# Fitting a minibinder to a bacterial metallohydrolase

Our target is a metallohydrolase of the D-Ala-D-Ala carboxypeptidase family, from the Flavobacteriaceae. The site is a patch of its surface where aromatic and aliphatic side chains on helices meet the neighbouring loops.

Here is the target's sequence: MTQRPIDLSVFDSPDLPGSGSCMDRQLIFMLQQLEARTGYPIFQWINSGARSASHNKKVGGVSSSSHKIPTCKAVDIKAQTTFIRNHLVSVARDVGFKRIGVGRTFVHLDTDEMKSQYVAWGYPSGTPAEVNPFV

And here is our starting design, a minibinder of 69 residues: MSPEERELLERALAAARELIEEKGGDVKLDRVVFYVVRRGFLKVAMDEELYREFERRAEEILREVRRRR

Predicted starting complex, target first:
């Protein structure tokens, strides 16, 4: 078999080694599809996955962040150029992501079904997404 | 940018020129970027400094080739 095991430590909250084991399995599967379709090394580009409550506060995350343990349903993927961000957003929509945040240097993806679906947004809050695949 | 990154950029631009010349300049920049990424030059699209310079120089190549028509 040529199947590559996924190193979940890439999703760790930086203050909690091993915390990446909490990551939502549907999210992981969809990230594998994203990697396969784009050809990008998505798991090498993870900027943020799981977050402890203290780390979430430190980085300015909202108290209901989809990144927070035990929710563990969000990821930020490094995307420094408009080309990469636009491509990631397009393929993320195609593989089934329904919640997409578009930053200047990253793309946020989440599988949090308790929040509004088929939405894309920019940063800071209230900013329209640079690209919105749901319109 | 490092000497290694400069060398990579020049090779990516050579690949960009191949496509642009083949199409007589009748190709959009985003297609040029996709082409060079498929040719193994993904790093050029990953890094802001490299991408900005690639884009600038590829646009110059496009203008140059289009003027010949």
């Amino acid at each position: 078999m040529t199947q590559r095991p996924i190193d979940l430590s890439v999703f760790d909250s930086p203050d909690l080694p091993g915390s990446g084991s909490c990551m939502d399995r549907q999210l992981i599967f969809m990230l594998q599809q994203l990697e396969a379709r784009t050809g990008y090394p998505i798991f090498q580009w993870i900027n943020s996955g799981a977050r402890s409550a203290s780390h979430n506060k430190k980085v300015g995350g909202v108290s209901s962040s989809s990144h927070k343990i035990p929710t563990c349903k969000a990821v930020d993927i490094k995307a420094q150029t408009t080309f990469i961000r636009n491509h990631l957003v397009s393929v993320a929509r195609d593989v089934g992501f329904k919640r997409i945040g578009v930053g200047r240097t990253f793309v946020h993806l989440d599988t949090d079904e308790m929040k509004s679906q088929y939405v894309a947004w920019g940063y800071p809050s209230g900013t329209p997404a640079e690209v919105n695949p749901f319109v | 940018m490092s000497p290694e990154e400069r060398e990579l950029l020049e090779r990516a631009l050579a690949a960009a020129r191949e496509l642009i010349e083949e199409k007589g300049g009748d190709v959009k920049l985003d297609r040029v970027v996709f082409y060079v990424v498929r040719r193994g030059f993904l790093k050029v699209a990953m890094d802001e400094e490299l991408y900005r310079e690639f884009e600038r120089r590829a646009e110059e190549i496009l203008r140059e080739v289009r003027r010949r028509r």

Nothing here has been tested at the bench: every structure and every change in binding is a model's prediction.

The target offers W45, F83, I84 and H87 from helices, and Y40, P41, Q80 and T81 from loops. At the start, the binder's second helix sets V33 and F34 against target F83, with F34 also reaching H87. On its third helix, L42 rests on target Y40 and W45, M46 lies against W45, and A45 touches F83 and I84 while its backbone hydrogen-bonds to T81. From the fourth helix, Y51 leans on target T81 and F83. Each variant is made from the running best and compared with it.

## Helices three and four, facing target W45 and T81

We begin with M46P, which gives a poorer predicted binder. The methionine lies against target W45; with proline there, the model cannot place the binder reliably. Proline has no backbone amide hydrogen to donate, so it may distort the third helix as well as remove that contact.

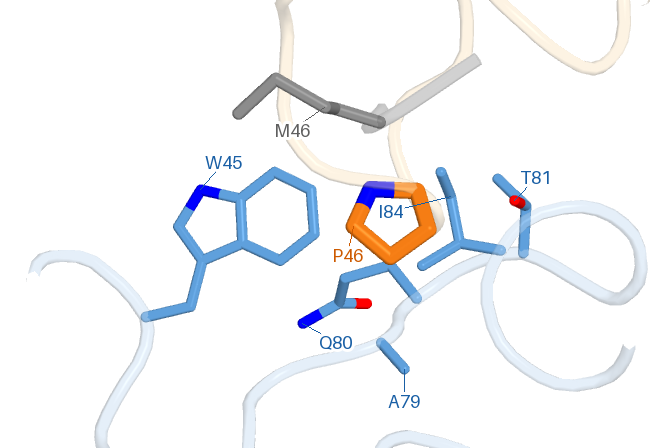
M46P laid onto the earlier pose near target W45, T81 and I84, with the old side chain gray, the new one orange and target residues blue. Throughout, dashed lines are the polar contacts of just the one model drawn; the description keeps to bonds found in a majority of the models.

Next comes E48Q/Y51V, and it is expected to hurt. Binder E48 only grazes target Q80 and T81, whereas Y51 rests against T81 and F83. The variant has no dependable docked structure. A short valine probably cannot cover what the tyrosine ring does, though we can't separate the two swaps.

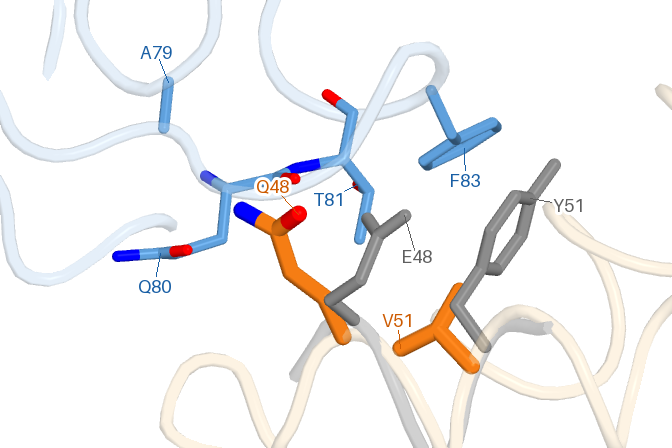
E48Q/Y51V overlaid on the earlier pose, beside target Q80, T81 and F83.

With E48D, we expect a weaker binder. The swap keeps the negative charge and shortens the side chain by one carbon, yet the binder's placement becomes uncertain. The glutamate's faint contact with target Q80 and T81 doesn't explain that.

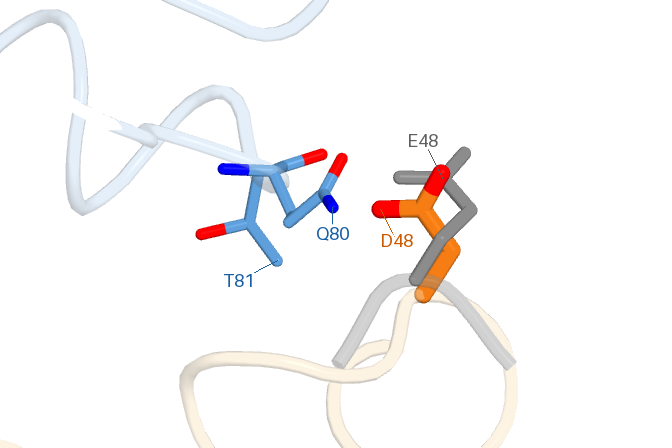
E48D, with target Q80 and T81.

L42F also makes a poorer predicted binder. Leucine nestles against target Y40 and W45, and with phenylalanine no convincing complex emerges. Aromatic neighbours don't guarantee room for another ring, and this one may be too broad and rigid. The starting design remains the running best.

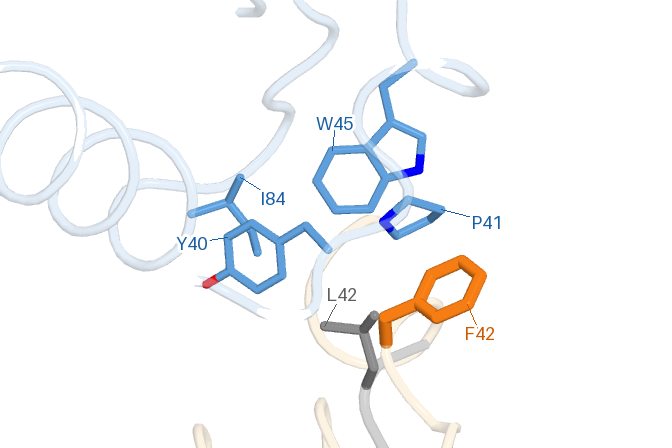
L42F among target Y40, P41, W45 and I84.

Now take M46A/E48D, which is expected to be a far stronger binder. Binder A46 keeps the contact with target W45 and also meets I84, which binder A45 gives up. D48 merely brushes Q80 and T81, as the glutamate does. Since E48D alone is expected to hurt, the comparison points to M46A, at least alongside D48. Plausibly, a small, helix-friendly alanine seats this turn more snugly than a long methionine can. We carry both swaps forward.

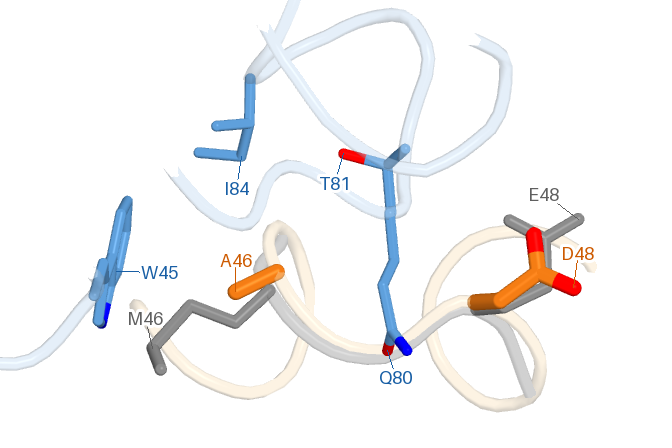
M46A/E48D, with target W45, Q80, T81 and I84.

## Around target F83 and across to Y40

D30N, on the binder's second helix, is expected to help. Aspartate hardly reaches target F83, while asparagine settles against it. The two are nearly the same size, so a reasonable inference is that a neutral amide costs less to bring beside a nonpolar ring than a charged carboxylate. N30 joins the running best.

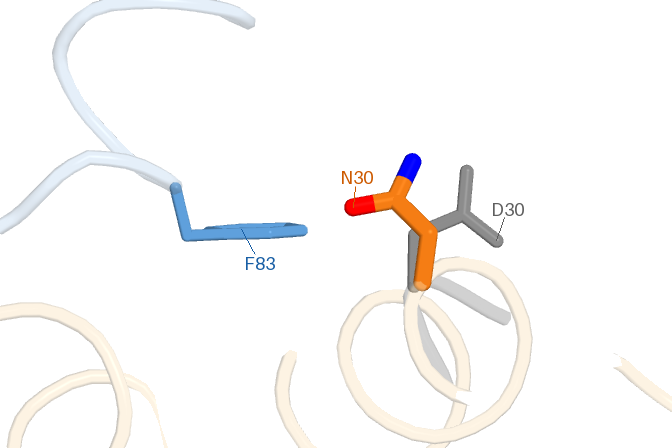
D30N next to target F83.

A46V/Y51E is a far poorer predicted binder. In the running best, A46 meets target W45 and I84, and Y51 covers T81 and F83; the variant can't be docked with any certainty. Branched valine may crowd the first spot, and glutamate may put an unwelcome charge at the second. Either or both could be responsible.

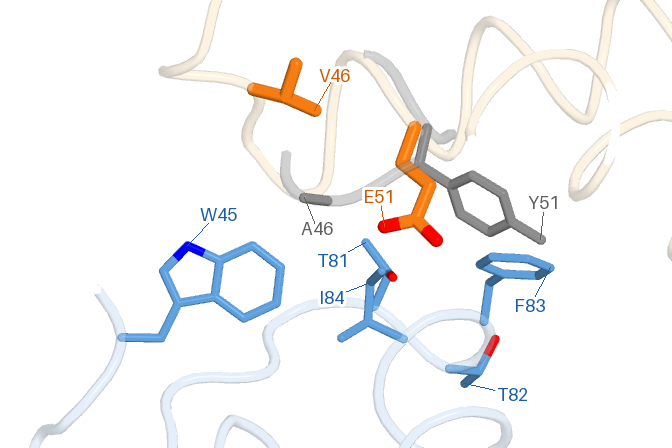
A46V/Y51E laid onto the earlier pose, with target W45, T81, F83 and I84.

N30I is expected to hurt badly. The asparagine's contact with target F83 gives way to an unresolved binding mode. So removing the charge at this position is evidently not enough: isoleucine is neutral too, but its branched shape or lack of polarity may fit poorly.

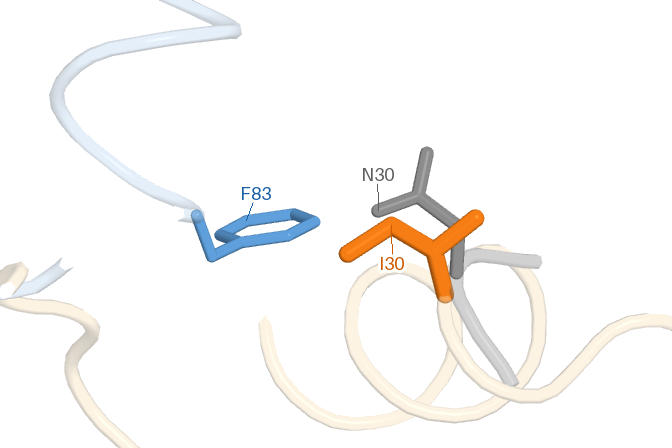
N30I superimposed on the earlier pose, beside target F83.

With F34N, we expect a much weaker binder. The phenylalanine spans target F83 and H87, and without it the model finds no trustworthy arrangement. A small polar amide presumably can't replace the broad surface that one ring offers to others.

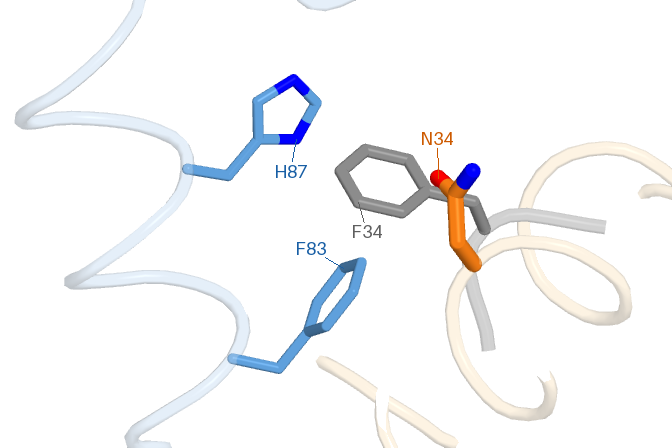
F34N, with target F83 and H87.

L42D likewise gives a far poorer predicted binder. We trade leucine's contact with target Y40 and W45 for a complex the model is unsure of. Burying aspartate there would mean stripping water from a charge, probably with little in return.

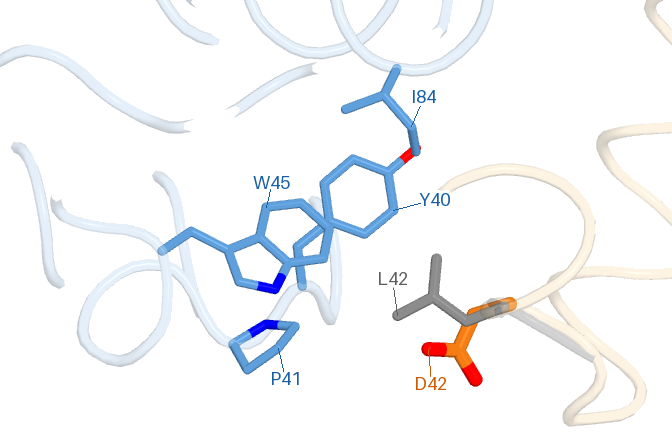
L42D laid onto the earlier pose, near target Y40, P41, W45 and I84.

The pair V33M/F34L is expected to hurt. Binder M33 still lies against target F83, and so does L34, but the leucine no longer reaches H87. Farther along, binder A46 loses target I84, which suggests a shift in how the binder sits. Staying hydrophobic seems insufficient to preserve the fit, though neither swap is tested alone. The running best stays as it is.

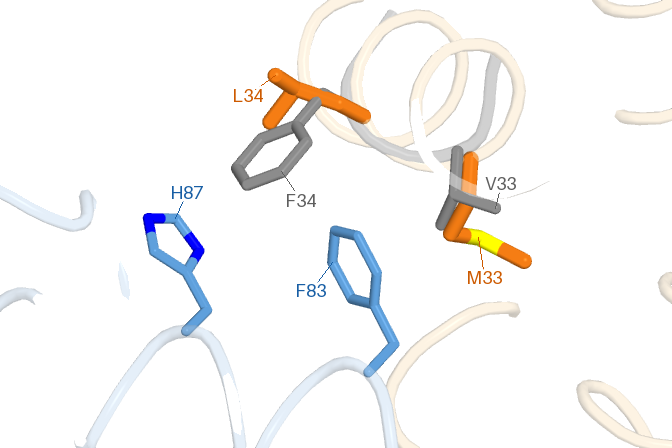
V33M/F34L, with target F83 and H87.

## The rim, near target Q80, H87 and P41

D47N, in the loop between the binder's third and fourth helices, yields a much poorer predicted binder. The aspartate only skims target T81, yet with asparagine the binder's position is in doubt. The contacts don't account for so large an effect. Notice that this is the same chemical change as D30N, with the opposite outcome.

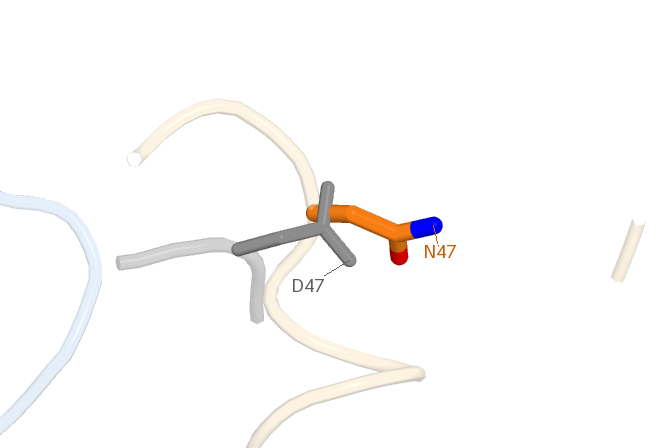
D47N overlaid on the earlier pose, with no target residue near enough to draw.

At the same position, D47Y is expected to hurt greatly. Again the light touch on target T81 gives way to an unreliable placement. Aspartate often caps the start of a helix, so perhaps both replacements unsettle the binder's own turn into helix four, but that is conjecture.

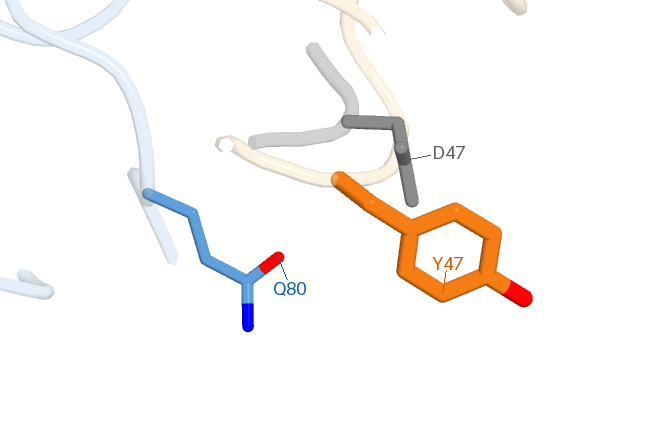
D47Y laid onto the earlier pose, near target Q80.

Back on the second helix, F34Y is expected to be a far weaker binder. It adds only a hydroxyl to the ring that meets target F83 and H87, and the model no longer settles on a complex. That hydroxyl may lack space or a hydrogen-bonding partner.

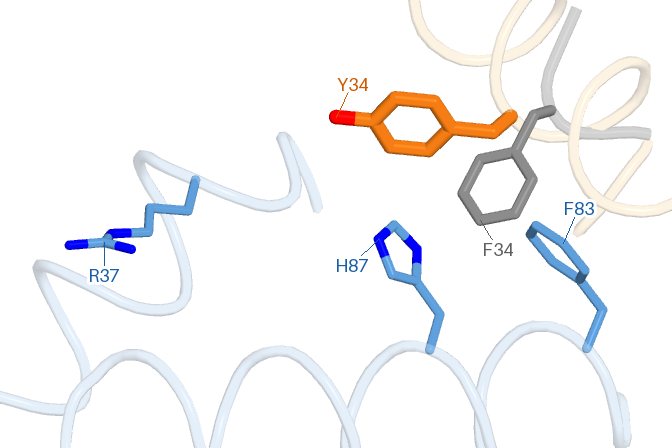
F34Y, with target R37, F83 and H87.

D48T gives a better predicted binder. Where aspartate just brushes target Q80 and T81, threonine hydrogen-bonds to Q80, including to its backbone. A hydroxyl can donate a hydrogen bond, which the charged forms of aspartate and glutamate cannot, and threonine seems to hold it at a suitable distance from this loop. T48 enters the running best.

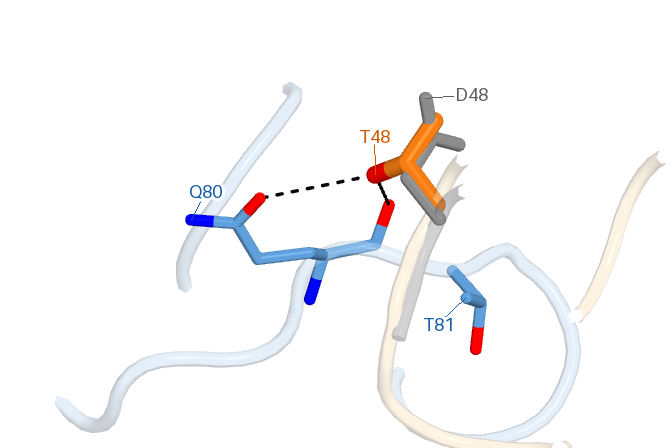
D48T beside target Q80 and T81.

With N30D/L42M, we get a far poorer predicted binder. In the running best, N30 now only grazes target F83, and D30 does the same. M42 keeps leucine's contacts with target Y40 and W45 and adds P41, so touching more of the target need not improve a prediction. The restored charge may cost something, as D30N suggests, and so may holding a flexible methionine still, but we can't apportion the loss.

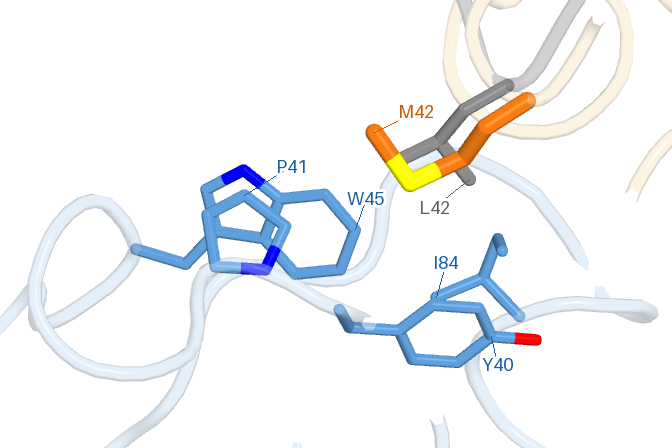
L42M among target Y40, P41, W45 and I84.

## The interface as a whole

The best design overall carries D30N/M46A/E48T relative to the start. It is a far better predicted binder than the starting design, and its interface is modelled with confidence.

Its sequence is: MSPEERELLERALAAARELIEEKGGDVKLNRVVFYVVRRGFLKVAADTELYREFERRAEEILREVRRRR

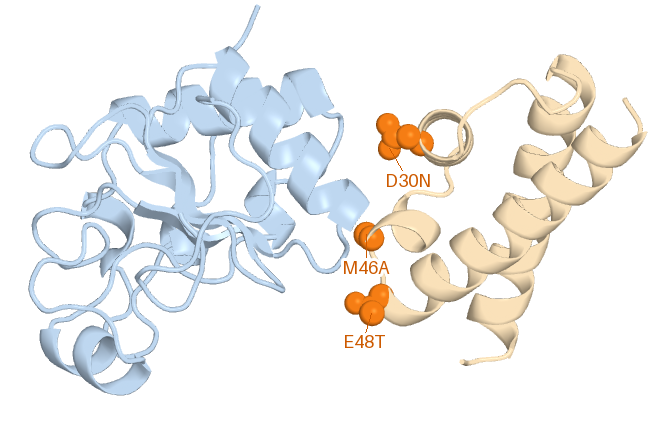
The whole final complex, with the target pale blue, the binder pale orange and the side chains that differ from the start as orange spheres.

So what does this target want? The predictions favor a closely fitted hydrophobic face with hydrogen bonds along its edge. Around target F83, that means binder V33, F34 and Y51, with the plain phenyl ring of F34 extending to H87. The evidence for V33 and Y51 is less direct, since they change only in paired swaps. Against target Y40 and W45, the predictions favor leucine at binder position 42, and against W45 and I84, a small alanine at 46. The target's loop is held by binder T48 at Q80 and by the backbone of binder A45 at T81. At the margins, asparagine is preferred at binder position 30, and aspartate at 47 despite its scant contact.

The same predictions argue against proline at 46, a ring or a negative charge at 42, added polarity at 34, isoleucine at 30 and an acidic residue at 48. Across this surface, they favor side chains matched in size and shape over ones that are simply larger or greasier.